# Minibinder mutations at the surface of a winged helix-turn-helix protein

A serine that offered both its hydroxyl and its backbone for hydrogen bonding marked the binding site on the target, a winged helix-turn-helix domain-containing protein from Pseudomonadota. Around it lay a leucine-rich patch and several arginines and lysines, faced by a 70-residue minibinder. All structures and binding outcomes described here came from computed models of the complex, and none was measured.

Target sequence: MTANTPSPNDTTSHKAQLLAHLMTGARITPLEALQRFNCLSCSQRLGDLRRDNSIPIQSRFITTPTGKKVKEYWLEPSYIQSHKGTV

Starting binder sequence: MSEKRFNEIFLRILSLHLAGNPEAADVIADALKEMSPYDIEELRDDVAGFIDDPDKQSAFMELFDAVENA

Predicted starting complex, target first:
């Protein structure tokens, strides 16, 4: 007898943590995802949110003070406002 | 593809490229055979995020594009 649905996957807590972070209006980069959430594959996790949940996560390359280009992810304030104001 | 397998491929590509080892191109090509188009783009973006030297990062982006479009 299976008492459980299959576990969502090992990345559900990473996806949930990343989404909660972005919903605060904060941005994230792959290095920050590793540092904050122990998540090496930030881009893949956020891609799953885009595809599976139709969440309009934005991205662009930014240039760090050392001159490297990294992908930065965020949610638009309009999306956050529409989904954050629930009481 | 499991997060573990993705991370293994990602770390292989990163370490080879940072060492200046041209085998990075071969690992990218093999990943293209194993991964969905979405995984491939996300692999590129994740690897690039850990390359600190901007010249090596630009070289990586060009290498990835060349392998993907080959």
């Amino acid at each position: 007898m299976t008492a459980n649905t299959p576990s969502p996957n090992d990345t559900t807590s990473h996806k949930a943590q990343l989404l909660a972070h972005l919903m605060t209006g904060a941005r994230i980069t792959p290095l920050e995802a590793l540092q904050r959430f122990n998540c090496l594959s930030c881009s893949q996790r956020l891609g799953d949110l885009r595809r599976d949940n139709s969440i309009p996560i934005q991205s662009r390359f930014i240039t760090t003070p050392t001159g490297k280009k990294v992908k930065e992810y965020w949610l638009e304030p309009s999306y956050i406002q529409s989904h954050k104001g629930t009481v | 593809m499991s997060e573990k397998r993705f991370n293994e491929i990602f770390l292989r590509i990163l370490s080879l490229h940072l060492a200046g080892n041209p085998e990075a191109a071969d690992v990218i090509a093999d990943a293209l055979k194993e991964m969905s188009p979405y995984d491939i783009e996300e692999l590129r973006d994740d690897v690039a995020g850990f390359i600190d030297d901007p010249d090596k990062q630009s070289a990586f982006m060009e290498l990835f594009d060349a392998v993907e479009n080959a």

Each mutant was made from, and compared with, the working design, meaning the best binder up to that point.

## Binder helices 1 and 3

The first mutant carried leucine in place of Phe6, a helix 1 residue that rested against target Ser41 and Gln44. It was predicted to bind about as well as the start and was not kept. Leu6 reached only Gln44, while binder Glu3 lost its salt bridge to target Arg45 and binder Asp39 gained one to target Arg51. These shifts may have balanced out.

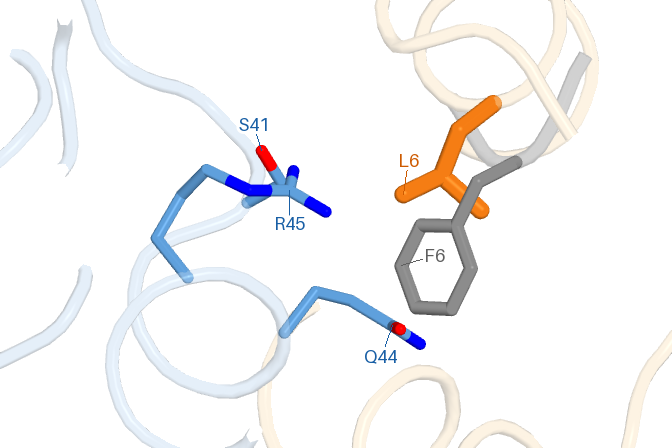
Leucine in place of Phe6 near target Ser41, Gln44 and Arg45, with the old side chain gray, the new one orange and target residues blue. These views use one predicted model apiece and draw its polar contacts as dashes; the text follows the consensus of the predictions, so the two can differ.

Lysine in place of Glu3 was paired with tryptophan in place of Tyr38. Glu3 had hydrogen-bonded to target His14 and formed a salt bridge with Arg45, while Tyr38, in helix 3, lay against target Arg51. This mutant was predicted to bind far worse and could not be placed reliably on the target. Charge repulsion, the bulkier ring or both could have been responsible.

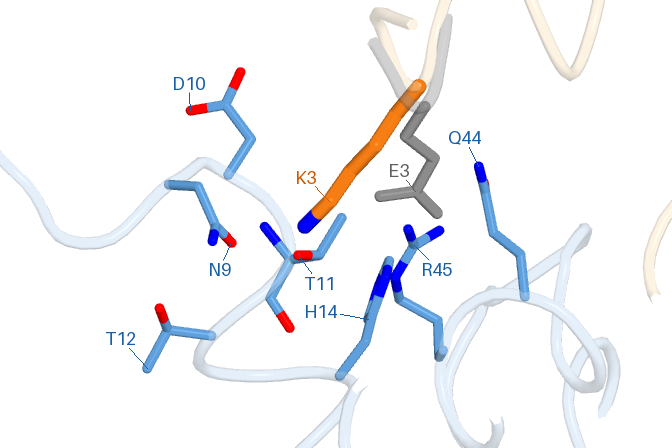
Lysine in place of Glu3, overlaid on the working design's pose, near target His14, Gln44 and Arg45.

Another mutant combined aspartate in place of Glu42 with histidine in place of Asp46, both in helix 3. Glu42 had touched target Ser43 and Gln44 and paired with Arg51. Asp46 had touched target Ser41 and hydrogen-bonded to the backbone and hydroxyl of Ser43. Predicted binding was far worse, with no dependable binding geometry. A shorter acid might have lacked reach, and histidine might have fitted poorly against the serine, but the effects were not separated.

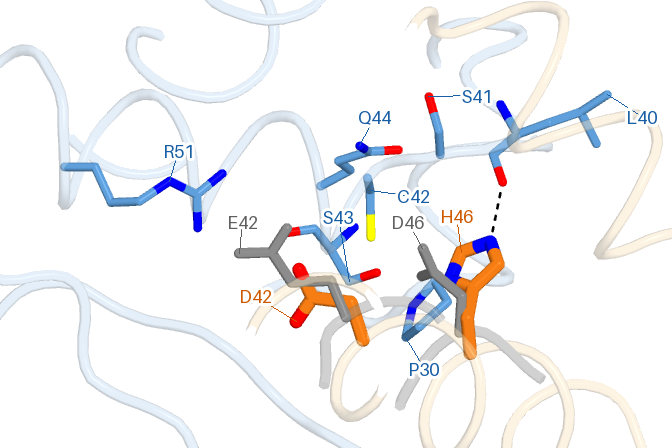
Aspartate in place of Glu42 and histidine in place of Asp46, near target Ser41, Ser43, Gln44 and Arg51.

Glutamine in place of Arg44 altered a helix 3 residue with no persistent target contact. Predicted binding was essentially unchanged. Glutamine found no steady partner either, suggesting that this side chain mattered little to the interface.

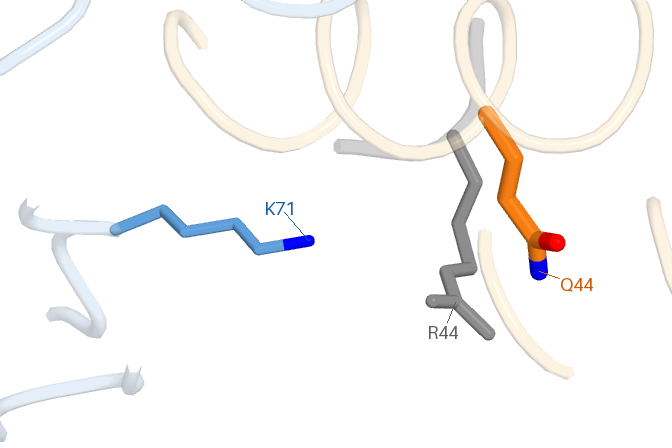
Glutamine in place of Arg44, with target Lys71.

Leucine in place of Asp45 removed an acid that had formed a salt bridge with target Lys71. The mutant was predicted to bind about equally well and was set aside. Leu45 lay against target Phe61 and Lys71, so nonpolar contact may have made up for the lost charge pair.

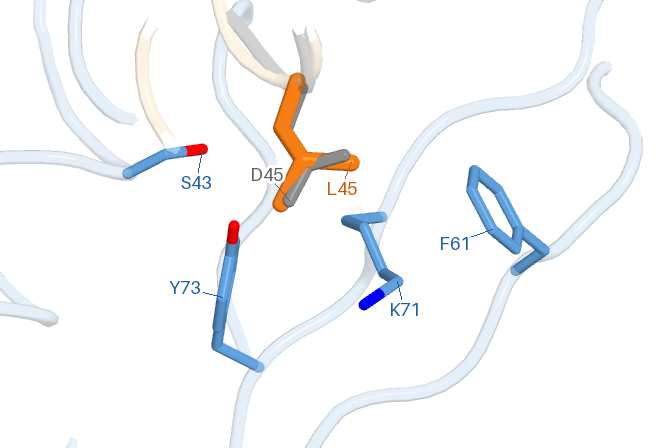
Leucine in place of Asp45, near target Phe61, Lys71 and Tyr73.

Lysine in place of Glu3 was then tested alone, reversing the charge beside target His14 and Arg45. It was predicted to bind worse, and its placement was uncertain. Repulsion from Arg45 was a plausible cause. The loss was milder than with tryptophan also at binder position 38, suggesting that tryptophan had added a penalty in that pair.

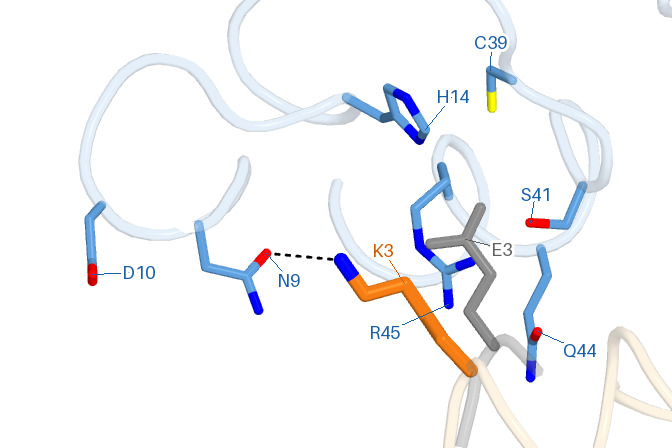
Lysine in place of Glu3, near target His14, Ser41 and Arg45.

## The target's Leu40 loop and Lys68 strand

Still on the starting sequence, leucine in place of Phe10 shrank a helix 1 side chain that had leaned on target Leu40. The mutant was predicted to bind far better and became the working design. Leu10 itself only grazed Leu40, but binder Phe50 now reached it, and backbone hydrogen bonds appeared from binder Met1 to target Gln44 and from binder Ile51 to target Lys68. The smaller side chain probably let the surfaces settle together more closely.

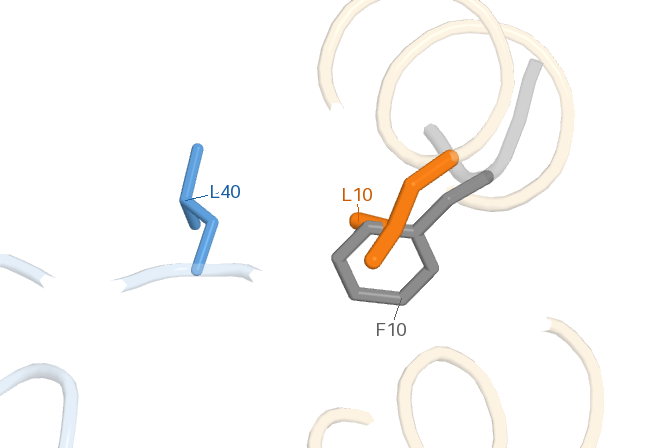
Leucine in place of Phe10, beside target Leu40.

Next came tryptophan in place of Gln57, a helix 4 residue that touched target Lys68 and hydrogen-bonded to the backbone of Lys69. This mutant was predicted to bind better, and Trp57 was carried forward with Leu10. Tryptophan preserved the hydrogen bond and lay against both lysines. Its broad ring likely suited their long hydrocarbon stems while still offering a hydrogen-bond donor.

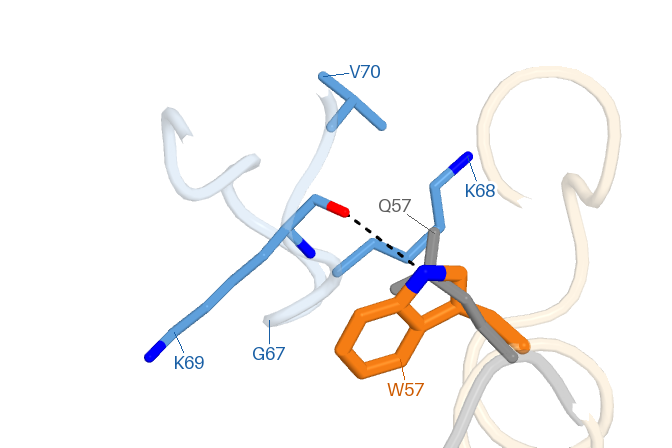
Tryptophan in place of Gln57, near target Gly67, Lys68, Lys69 and Val70.

Valine in place of Ile51 trimmed a loop residue whose backbone hydrogen-bonded to target Lys68. Predicted binding stayed about level, and isoleucine was retained. The bond persisted, as expected for a contact made by the main chain.

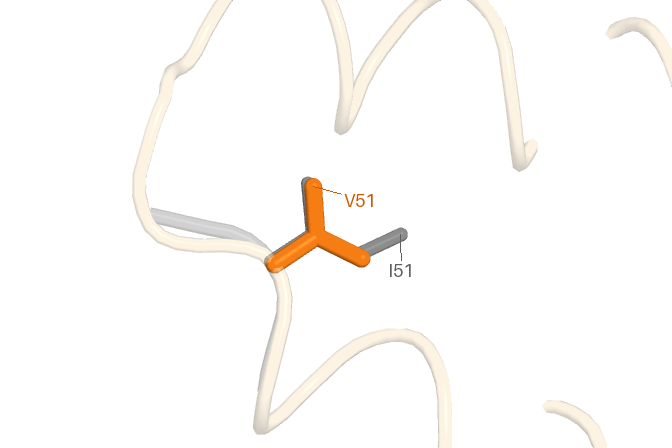
Valine in place of Ile51, with no target residue near enough to be drawn.

The adjacent position received tyrosine in place of Asp52, which by then only brushed target Lys68. The mutant was predicted to bind much as before and was not adopted. Tyrosine made equally marginal contact, probably explaining the lack of effect. Elsewhere, binder Arg44 came near the likewise positive target Lys71 without evident net cost.

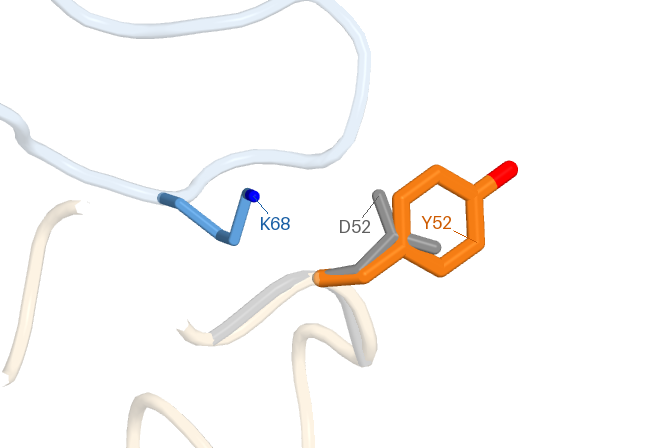
Tyrosine in place of Asp52, beside target Lys68.

## The acidic face of binder helix 3 and its flanks

Aspartate in place of Tyr38 was combined with proline in place of Asp52. Tyr38 had rested on target Arg51, and Asp52 had skimmed target Lys68. The pair was predicted to bind better, and both mutations entered the working design. Asp38 formed a salt bridge with Arg51, while Pro52 scarcely met Lys68. The charge pair was a plausible source of the gain, but proline may also have stiffened the loop, and neither mutation was tested alone.

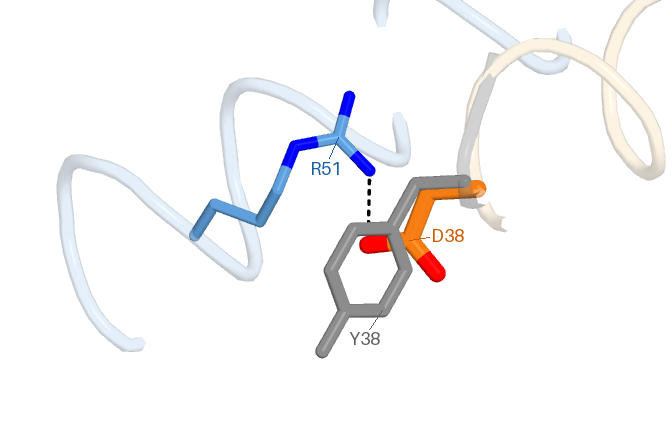
Aspartate in place of Tyr38, beside target Arg51.

Leucine in place of Asp46 changed the residue that sat against target Ser41 and hydrogen-bonded to Ser43. Predicted binding was far worse, and no trustworthy complex emerged. Leucine is similar in shape to aspartate, but its side chain cannot accept hydrogen bonds, so the serine's donor groups were probably left without a partner.

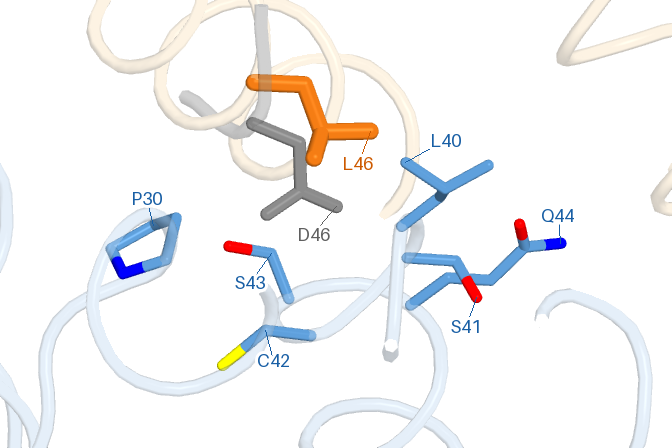
Leucine in place of Asp46, near target Ser41, Cys42, Ser43 and Gln44.

In helix 4, threonine in place of Pro54 altered a contact with target Thr66. The mutant was predicted to bind about the same, so proline stayed. Thr54 hydrogen-bonded to the backbone and side chain of Thr66 and touched target Lys68. The added contacts did not explain the flat result, although such bonds may merely replace those made to water.

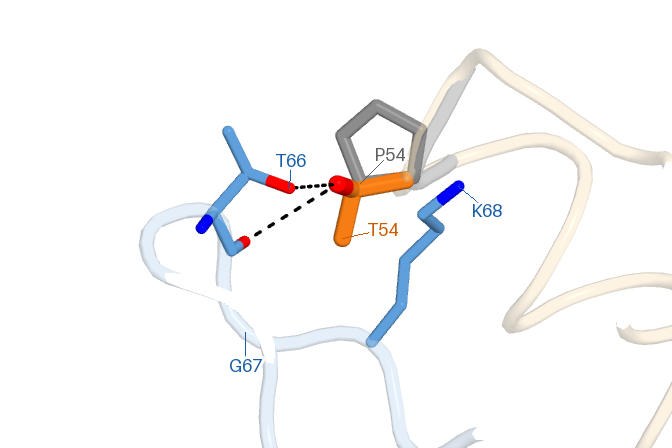
Threonine in place of Pro54, near target Thr66, Gly67 and Lys68.

Leucine in place of Asp39 came together with lysine in place of Asp45. Asp39 had hydrogen-bonded to target Gln44, and Asp45 had paired with target Lys71. The mutant was predicted to bind far worse, leaving its contacts unresolved. Since leucine had earlier been tolerated at binder position 45, loss of that salt bridge seemed an insufficient cause. Repulsion from Lys71, the missing bond to Gln44 or both were more likely.

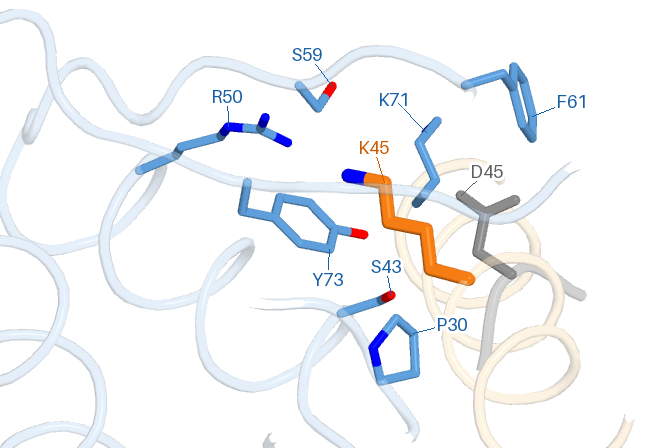
Lysine in place of Asp45, overlaid on the working design's pose, near target Phe61, Lys71 and Tyr73.

Methionine in place of Glu3 removed an acid that now hydrogen-bonded to target His14 and Ser41 and paired with Arg45. Predicted binding hardly moved, and glutamate was retained. Met3 lay against target Thr11 and Arg45. Taken with the lysine result, this suggested that neutral packing could stand in for the polar contacts, whereas positive charge was unfavorable.

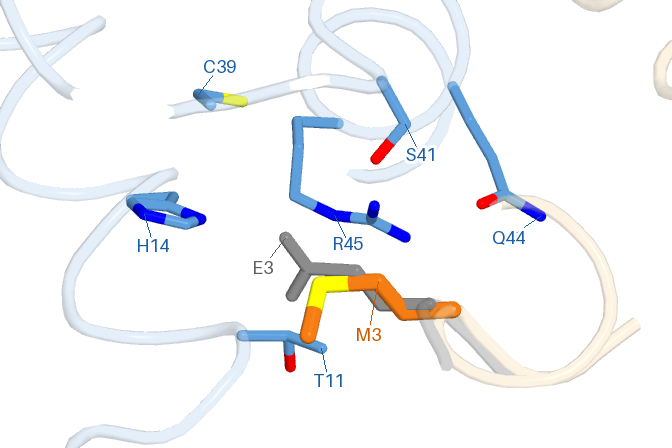
Methionine in place of Glu3, near target Thr11, His14, Ser41 and Arg45.

Lysine in place of Glu42 was joined by asparagine in place of Asp46, altering the salt bridge partner of target Arg51 and the hydrogen-bond partner of target Ser43, respectively. This mutant was predicted to bind far worse and had no reliable orientation on the target. Lysine may have been repelled by Arg51, and the neutral amide may have been a poorer acceptor for Ser43, but their shares were unknown.

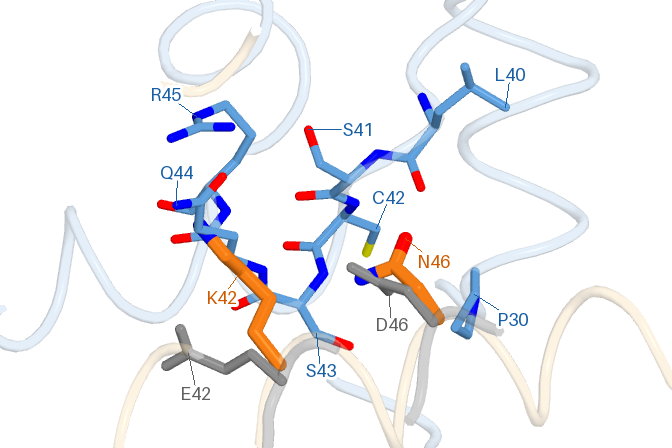
Lysine in place of Glu42 and asparagine in place of Asp46, overlaid on the working design's pose, near target Ser41, Ser43 and Gln44.

## The whole interface

The best design carried Leu10, Asp38, Pro52 and Trp57 and was predicted to bind far better than the start, with a confidently modelled interface.

Final binder sequence: MSEKRFNEILLRILSLHLAGNPEAADVIADALKEMSPDDIEELRDDVAGFIPDPDKWSAFMELFDAVENA

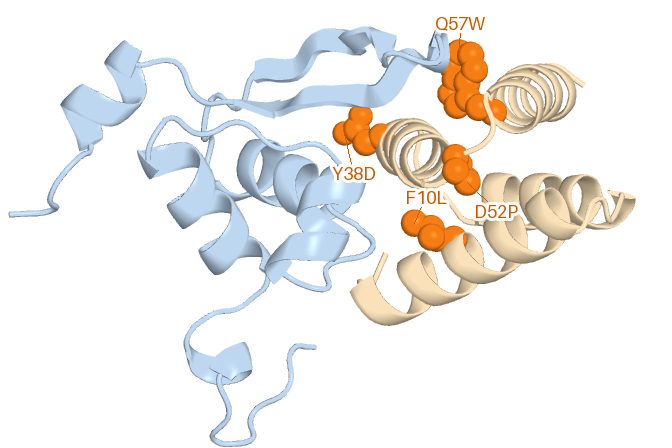
The final complex, with the target pale blue, the binder pale orange and side chains that differ from the start as orange spheres.

The predictions favored an acidic face on binder helix 3, with Asp46 hydrogen-bonded to target Ser43, Asp39 to target Gln44, and Asp38 and Glu42 paired with target Arg51. Every mutant lacking Asp46 was predicted to bind far worse, although only leucine was tested there alone.

The preferred nonpolar arrangement set binder Phe50 on target Pro30, Leu31, Leu34 and Leu40, with leucine rather than phenylalanine at binder position 10, and tryptophan at position 57 along target Lys68 and Lys69. Binder positions 3 and 45 accepted either an acid or the nonpolar residue tried, and positions 6, 44, 51, 52 and 54 tolerated their single substitutions. The predictions argued against crowding target Leu40, removing the carboxylate at target Ser43, and pointing lysine at the target's basic residues, a penalty isolated at binder position 3 and only suggested at positions 42 and 45.